Designing an antibody Fv against a Halostella HalOD1 domain

Our starting design is an antibody Fv that sits against the strands and N-terminal tail of its target, the HalOD1 output domain-containing protein from Halostella.

Target sequence: MNCLQSPNETADGDDLVVRIAERVAEADGVDPMALPPLAEVLDADLLERLLDSADTSVSVGFEYHGHTVVVCGEGEIQLK

Starting design: VH: EVQLVQSGAEVKKPGASVKVSCKASGYDSILNFMYWVRQAPGQGLEWIGEILASSGKTNFNEKFKSRATLTVDTSTSTAYLELSSLRSEDTAVYYCARDVDLDYWGQGTLVTVSS VL: DIQMTQSPSSLSASVGDRVTITCKASQNVGSWLAWFQQKPGKAPKGLIRSASTLQSGVPSRFSGSGSGTDFTLTISSLQPEDFATYYCQQDYNNVLTFGQGTKVEIK

Backbone model:
Amino acid sequence: MNCLQSPNETADGDDLVVRIAERVAEADGVDPMALPPLAEVLDADLLERLLDSADTSVSVGFEYHGHTVVVCGEGEIQLK
Amino acid sequence: EVQLVQSGAEVKKPGASVKVSCKASGYDSILNFMYWVRQAPGQGLEWIGEILASSGKTNFNEKFKSRATLTVDTSTSTAYLELSSLRSEDTAVYYCARDVDLDYWGQGTLVTVSS
Amino acid sequence: DIQMTQSPSSLSASVGDRVTITCKASQNVGSWLAWFQQKPGKAPKGLIRSASTLQSGVPSRFSGSGSGTDFTLTISSLQPEDFATYYCQQDYNNVLTFGQGTKVEIK
């Protein structure tokens, strides 16, 4: 698993949530609106830490719609 | 900064089990995968498996799949490796590690299996 | 399983030498390759990730290159603190495999 800092990424919690849904929707060939909201699949503590990771070097991993999603520091998203 | 502190050395008899702990501290304690790797005396590094703290999902080296159990207690930020049916060839230093920044390794736990 | 073969298994070198260590994967692993340094009695330390990305705090004399099946770690001017064992590691397909290690000894 590679978790690279991207100099081109802008960290924002709302933008991060949208980007995660878009990456998973693209992988599944569906409309992002067809996916459950992240708030429905993550507990409150994990969701808070995920949103905080957009502003720090913290990395977070979780399961979303059949994918293992890893969010690296500064908001880089990888599907595992 | 993330620190990984492991439990102390263990001496076990063949057939016993051992449970090694790995406590994470720092801002991103146990939010991603925790990896377990061992190193027998004079040998190279051998991956045992990994666990994703948020889901409990595990992935194992086939060699260990029937004997290894990985767990996480998120309330204490502590990961655990349990290895059962120990044999002398299981004598090794056991490490926990995170692959983010690759500098986050525990100090190692020596497990000695002898009669 | 993807096997990782390092060459050489050991080498002797002097301070100031250029050292090159190779790692060959039995299958294409893209750029999913890392390099670690380990000194006796200590945990491994990450040097390179993603084949060529230098980890934070690692001196610039270390560099990595390659993709697919053939990878190289280079130390441009060996220092006394660089005498250690070096491991490559792949994590393609969520199965981690280490090379057998390369011991760099003082000549």
């Amino acid at each position: 698993m590679n978790c690279l800092q991207s100099p081109n990424e802008t960290a924002d919690g709302d933008d991060l949530v949208v980007r995660i849904a878009e990456r998973v929707a693209e992988a599944d060939g569906v409309d992002p609106m067809a996916l459950p909201p992240l708030a429905e699949v993550l507990d409150a503590d994990l969701l808070e830490r995920l949103l905080d990771s957009a502003d720090t070097s913290v990395s977070v991993g979780f399961e979303y719609h059949g994918h293992t999603v890893v969010v690296c520091g500064e908001g880089e998203i990888q599907l595992k | 900064e993330v620190q990984l502190v492991q439990s102390g050395a263990e001496v076990k008899k063949p057939g016993a089990s051992v449970k090694v702990s790995c406590k994470a501290s720092g801002y991103d304690s146990i939010l991603n995968f925790m990896y377990w790797v061992r190193q027998a005396p004079g040998q190279g590094l051998e991956w045992i498996g990994e666990i994703l703290a948020s889901s409990g999902k595990t992935n194992f080296n086939e060699k260990f799949k029937s004997r290894a159990t990985l767990t996480v207690d998120t309330s204490t930020s502590t990961a655990y490796l349990e290895l059962s049916s120990l044999r002398s060839e299981d004598t090794a230093v056991y490490y926990c590690a995170r692959d983010v920044d690759l500098d986050y390794w525990g100090q190692g736990t020596l497990v000695t299996v002898s009669s | 399983d993807i096997q990782m073969t390092q060459s050489p298994s050991s080498l002797s070198a002097s301070v100031g030498d250029r050292v090159t260590i190779t790692c060959k994967a039995s299958q294409n692993v893209g750029s999913w390759l890392a390099w670690f340094q380990q000194k006796p009695g200590k945990a491994p330390k990450g040097l390179i990730r993603s084949a060529s990305t230098l980890q934070s705090g690692v001196p610039s004399r270390f560099s990595g290159s390659g993709s697919g099946t053939d990878f190289t770690l280079t130390i441009s001017s060996l220092q006394p603190e660089d005498f250690a064992t070096y491991y490559c590691q792949q994590d393609y397909n969520n199965v981690l495999t280490f090379g057998q290690g390369t011991k760099v000894e003082i000549k």

HC and LC mark the antibody's heavy and light chains, each numbered sequentially, and residues with neither label belong to the target. The HC loops lie along V58 to E63, with HC L31 pairing backbone to backbone with G61 and HC E50 forming a salt bridge to K80. The LC mostly meets the tail, M1 to L4. Every structure and every effect on binding here is a computer prediction, and none is measured. We compare each mutant with the best design so far, the reference, beginning with this one.

1. HC Y27D, HC D28E and HC L52M probably leave the Fv binding much less tightly. HC Y27 and HC D28 rest against V58 in the reference, while HC L52 covers G61 to E63. The mutant cannot be placed reliably, so we cannot say which change matters.

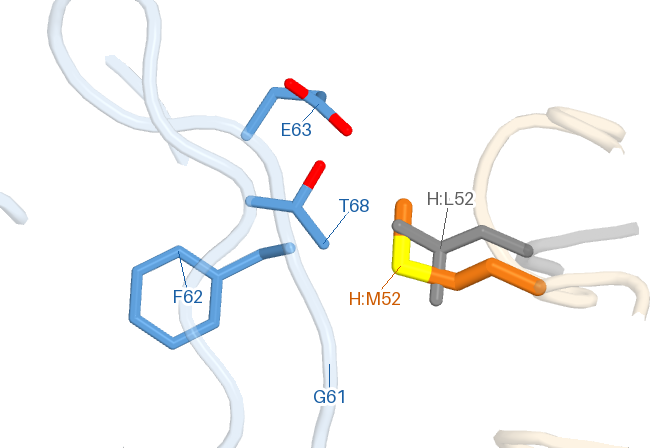
HC L52M beside G61, F62 and E63, with the old side chain gray, the new one orange and target residues blue. Throughout, dashed lines are the polar contacts of just the one model drawn; the text goes by what most predictions agree on, which may be fewer bonds.

2. Provided HC L31W, HC D103N and LC W32Y are present, the hold on the target is predicted to tighten. HC W31 keeps the backbone pairing with G61, reaches further to L46 and F62, and donates a hydrogen bond to D45. A larger ring plausibly suits this hydrophobic patch, though the edits share the credit. LC Y32 trades M1 for N2 and L4, and HC N103 makes no lasting contact. This becomes the reference.

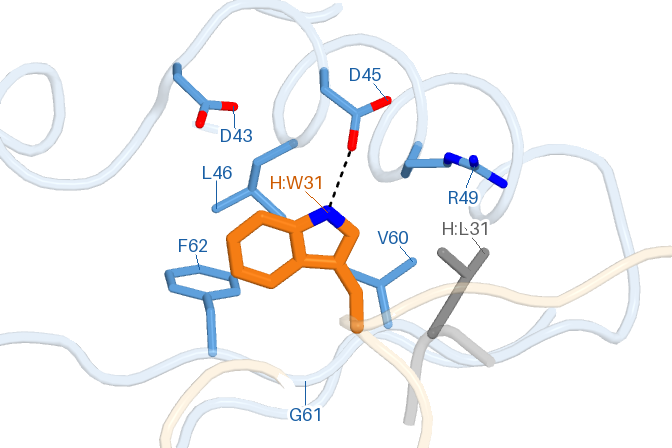
HC L31W among D45, L46, R49, V60 and F62.

3. With HC N32H, LC G30D and LC S50G in place, modelled binding is stronger. LC G50 hydrogen-bonds to N2 through its backbone, replacing the serine's contacts with C3 and L4, and HC D101 now meets N2 and C3. Removing the side chain may let the tail settle closer. HC H32 gives up a bond to the S59 backbone, and LC D30 stays off the target. We carry all three forward.

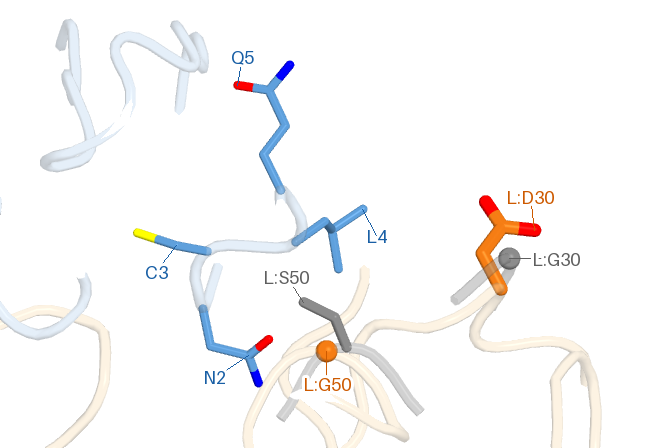
LC S50G and LC G30D, with N2 to Q5.

4. In the presence of HC L52V, HC S55T and LC Y32Q, predicted binding is greatly diminished. No dependable complex emerges. Valine may be too short to cover G61 to E63, and glutamine lacks the ring that lies against M1 and L4. HC S55 only brushes E63 to begin with. We keep the reference.

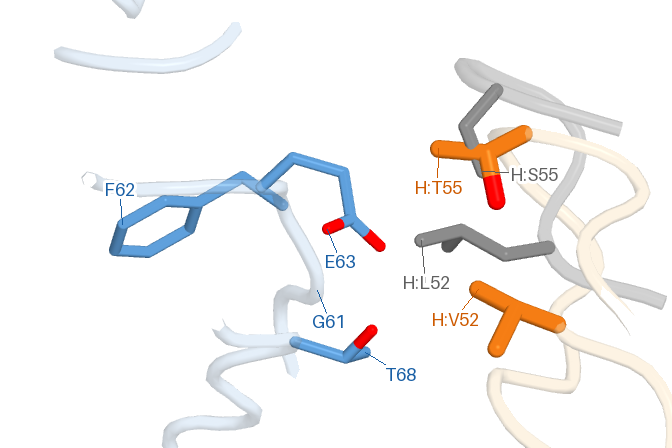
HC L52V and HC S55T near G61, F62 and E63.

5. LC G50N and LC D91I are expected to leave the Fv binding far less tightly. Isoleucine still touches M1 and N2, but cannot replace the aspartate's hydrogen bonds to N2. LC N50 merely grazes the tail, and HC D101 loses its bond to C3. The tail seems to need polar partners here.

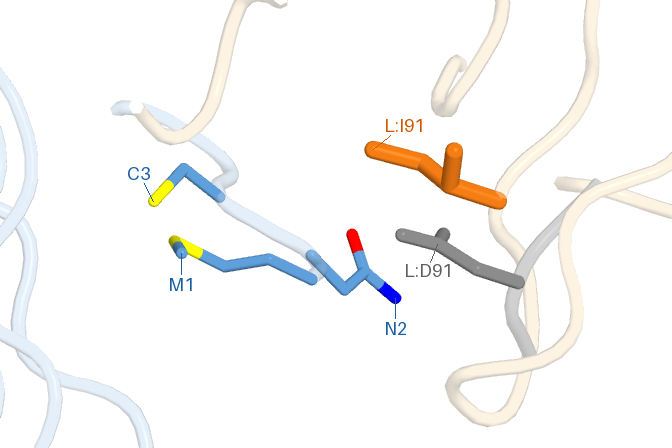
LC D91I beside M1, N2 and C3.

6. Once HC E50I, HC S54R and HC D101Y are present, the modelled hold loosens sharply. The placement is too uncertain to read, but we know what is removed: the acid that pairs with K80 and the acid that bonds to the C3 backbone. Either loss could matter, as could the bulky arginine near G61.

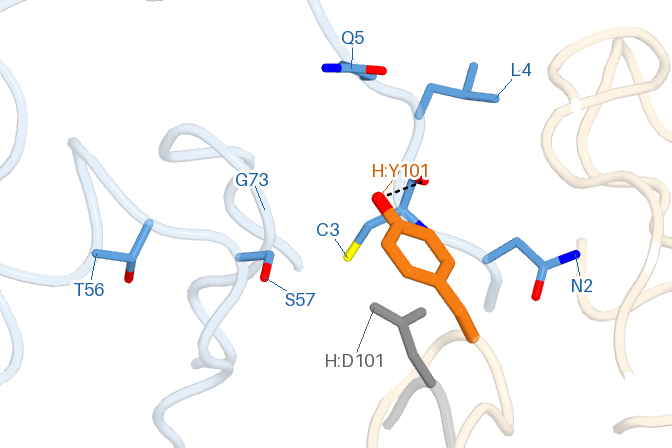
HC D101Y with N2 to Q5, T56 and S57.

7. With HC W31L, HC H32L and LC Y32W, predicted binding is much weaker than for the reference. Two of these edits restore starting residues, yet the complex no longer resolves convincingly. Losing the tryptophan's reach to L46 and F62 is a plausible contributor, though nothing isolates it.

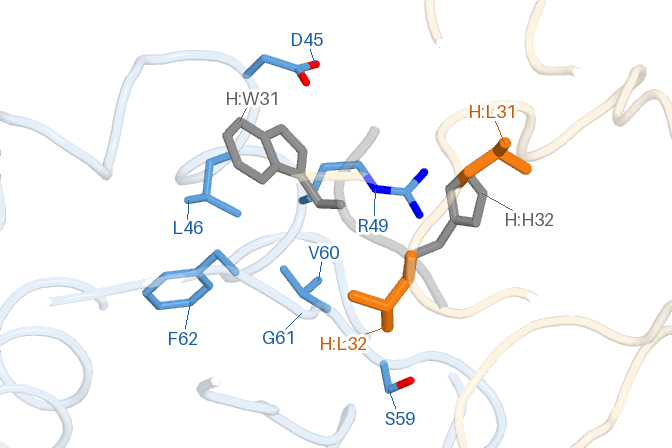
HC W31L and HC H32L, laid onto the earlier design's pose, near L46, R49 and S59 to F62.

8. In the presence of HC K57E and LC D91E, binding appears diminished in the prediction. HC E57 gives up the lysine's hydrogen bond to T68 and sits near E63, where like charges should repel. The longer LC E91 gains a salt bridge to K80 but lets go of N2. A new salt bridge does not guarantee a better design.

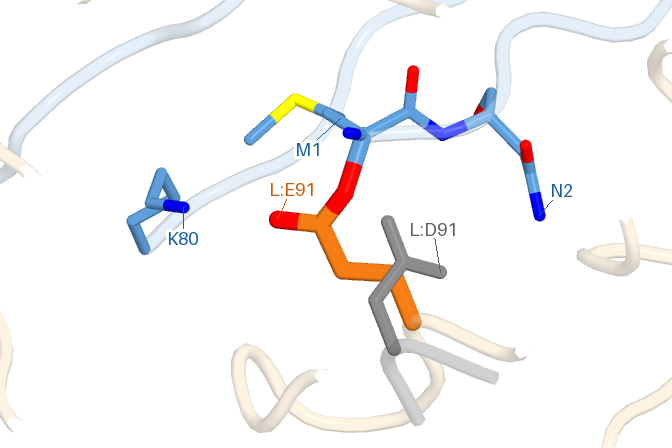
LC D91E with M1, N2 and K80.

9. HC F33L and HC S55D probably leave the Fv binding much less tightly. The phenylalanine spans T68, V70 and K80, a surface leucine may cover poorly, and the aspartate could bring a negative charge close to E63. Both ideas are inferences, since the mutant has no trustworthy placement.

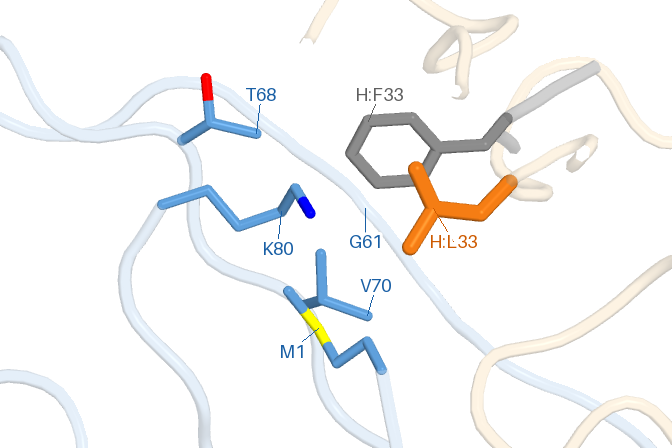
HC F33L near T68, V70 and K80.

10. Provided HC W31M and LC Y32T are present, the hold is expected to loosen. Methionine keeps the G61 backbone pairing and meets L42 and V60, but loses D45, L46, R49 and F62. Threonine leaves M1 and L4 and only skims N2. New bonds from HC Y104 to D55 and S57 apparently do not compensate.

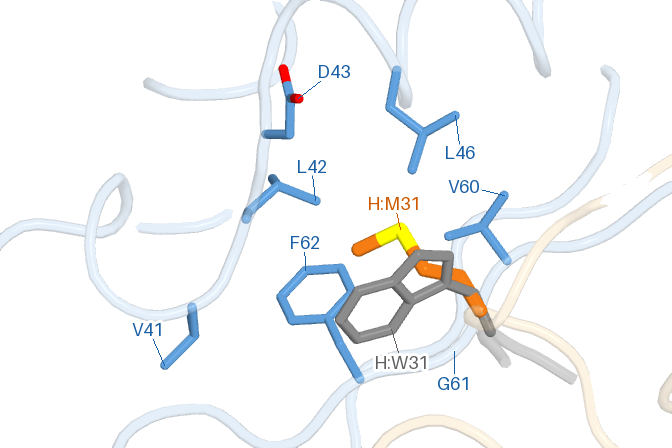
HC W31M among L42, L46, V60 and F62.

11. With HC N103K, LC L33I and LC D91L in place, computed binding is far weaker. In the reference, HC N103 now bonds to the S57 backbone, and lysine does not. LC I33 gains a backbone bond to N2, but LC L91 loses the aspartate's bonds there, and HC D101 comes away from the tail. This echoes mutant 5, again implicating the polar network around N2 and C3.

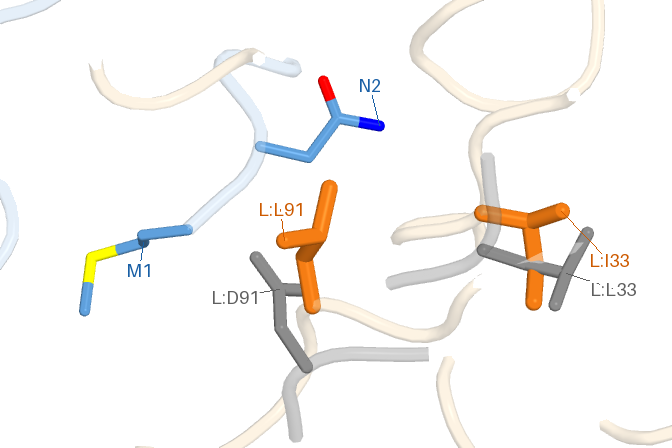
LC D91L and LC L33I beside M1 and N2.

12. In the presence of HC F33L, HC S54L and LC L33Q, predicted binding falls steeply, and the Fv finds no reliable position. The latter two edits replace residues that hardly reach the target. HC F33L is shared with mutant 9, which strengthens the case for the ring over T68 and V70 without proving it.

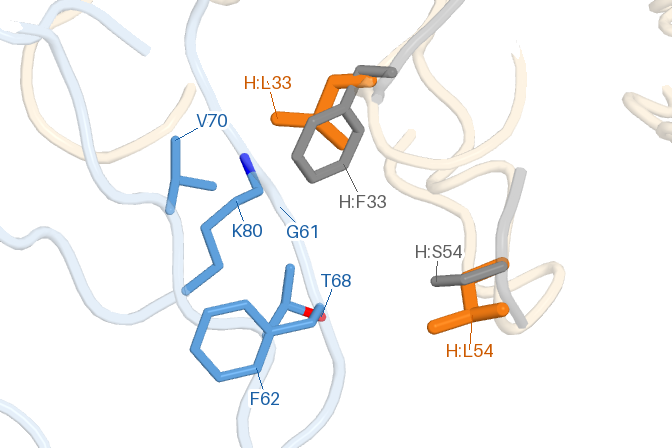
HC F33L and HC S54L with G61, F62, T68, V70 and K80.

13. HC S29V, LC Y32A and LC G50A probably leave the Fv binding about as tightly. HC V29 drops the serine's bond to R49, and LC A32 loses M1 and L4. Meanwhile LC A50 picks up L4, HC W31 gains V60 and HC H32 bonds to the S59 backbone. Gains may offset losses, so the LC Y32 ring is not indispensable. The reference stands.

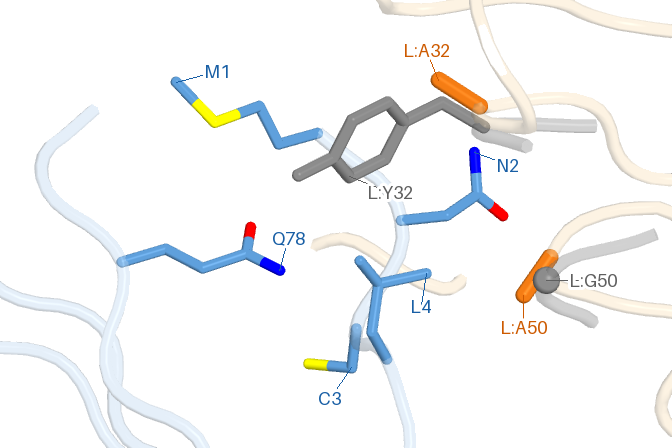
LC Y32A and LC G50A beside M1 to L4.

14. Provided HC K57Y, LC Y32F and LC G50L are present, the predicted hold loosens. HC Y57 leans on T68 and K80 without the lysine's hydrogen bond. LC F32 retains L4, but LC L50 loses the backbone bond to N2. With alanine tolerated and both asparagine and leucine in poorer mutants, LC position 50 seems to prefer a small residue.

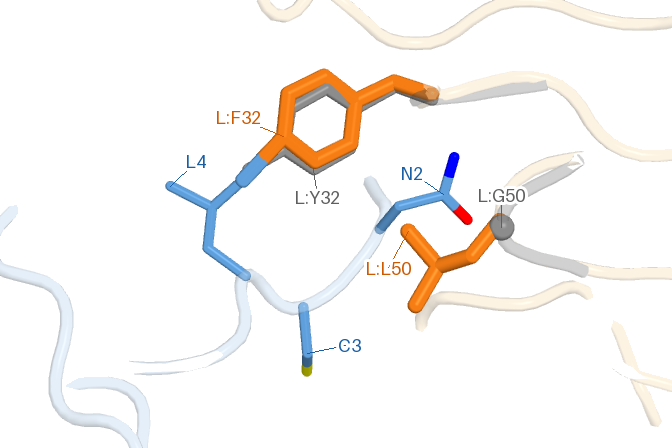
LC Y32F and LC G50L near N2, C3 and L4, with the old binder laid onto the new pose.

15. With HC S29I and LC Y92V in place, modelled binding is much stronger. LC V92 settles against M1, where the tyrosine has no lasting contact, while HC I29 gives up R49. HC H32 and HC D99 both gain bonds to the S59 backbone, and HC W31 gains V60 while releasing D45. A closer fit along the strand may contribute, although these contacts do not fully explain so large a gain. This is our new reference.

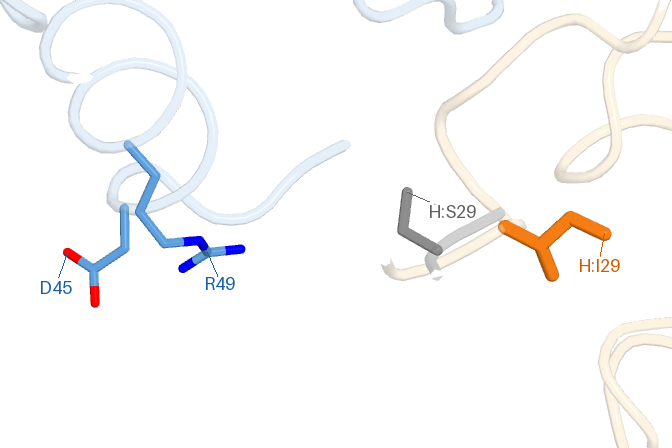
HC S29I with D45 and R49.

16. In the presence of HC Y35T, HC K57V and LC V92R, binding appears greatly diminished in the model. HC V57 exchanges the T68 bond for contact with V70, LC R92 leaves M1 for a backbone bond to N2, and HC T35 loses a faint touch on K80. The whole Fv shifts, breaking the HC D99 bond to S59, so the cause is hard to localize.

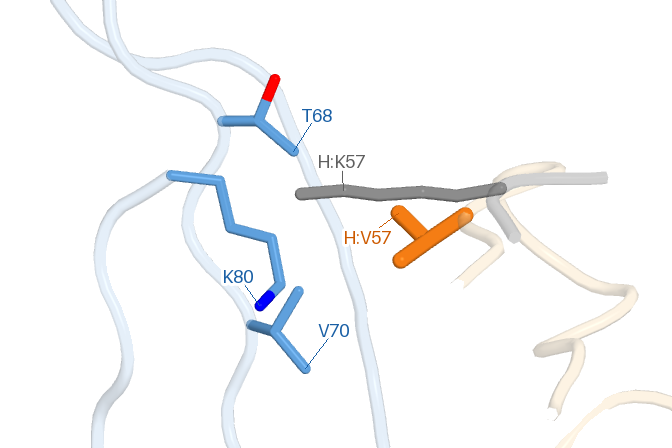
HC K57V near T68, V70 and K80, with the old binder laid onto the new pose.

17. HC K57S, LC Y32M and LC R49M are predicted to leave the Fv binding far less tightly. In the reference, the framework residue LC R49 hydrogen-bonds to C3 and T56 and forms a salt bridge with E74. Methionine offers only contact with L4. LC M32 loses the tyrosine's bond to E76, and HC S57 scarcely reaches T68. Together these polar losses could account for the drop.

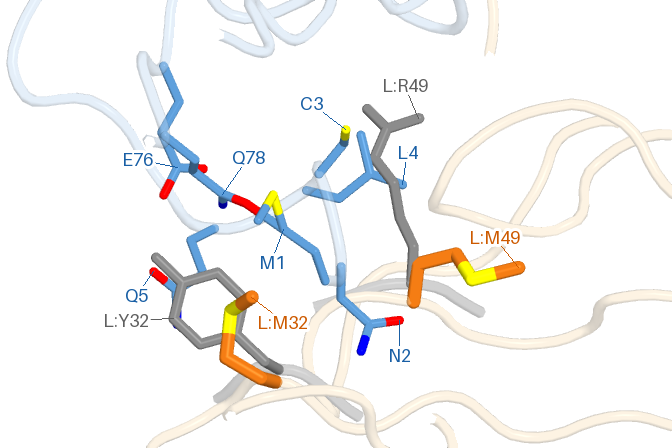
LC Y32M and LC R49M with M1 to Q5 and E76.

The best design overall is mutant 15, with a confidently modelled interface and predicted binding far better than at the start. It carries HC S29I, HC L31W, HC N32H and HC D103N, together with LC G30D, LC W32Y, LC S50G and LC Y92V.

Final design: VH: EVQLVQSGAEVKKPGASVKVSCKASGYDIIWHFMYWVRQAPGQGLEWIGEILASSGKTNFNEKFKSRATLTVDTSTSTAYLELSSLRSEDTAVYYCARDVDLNYWGQGTLVTVSS VL: DIQMTQSPSSLSASVGDRVTITCKASQNVDSYLAWFQQKPGKAPKGLIRGASTLQSGVPSRFSGSGSGTDFTLTISSLQPEDFATYYCQQDVNNVLTFGQGTKVEIK

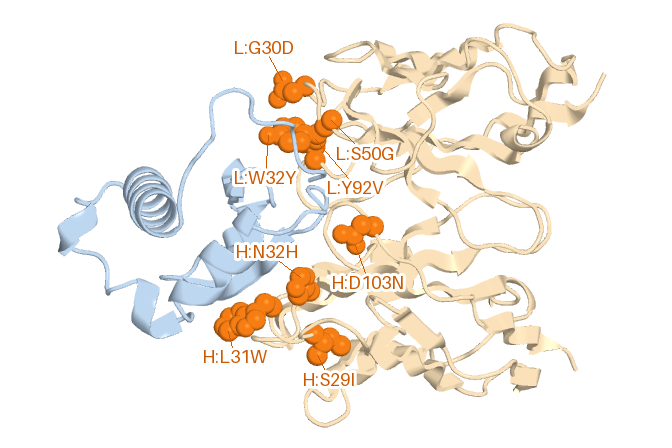
The final complex, with the target pale blue, the binder pale orange and side chains that differ from the start as orange spheres.

So what does this target want? Because the edits come in groups, our answers rest on recurring patterns. Along the strands, the predictions favor a large aromatic at HC 31 against L42, L46, V60 and F62, phenylalanine at HC 33 over T68 and V70, and leucine at HC 52. Around these they favor polar partners: HC H32 and HC D99 for the S59 backbone, HC N103 for S57, HC K57 for T68 and HC E50 for K80.

At the tail, they favor a small residue at LC 50, a compact hydrophobic one at LC 92 against M1, and HC D101 and LC R49 to bond with C3, the arginine also pairing with E74. Aspartate is preferred at LC 91, although it is not among the final design's direct contacts. The predictions argue against shrinking the HC aromatics, crowding LC 50, placing acids near E63, and trading the tail's polar partners for hydrophobic side chains.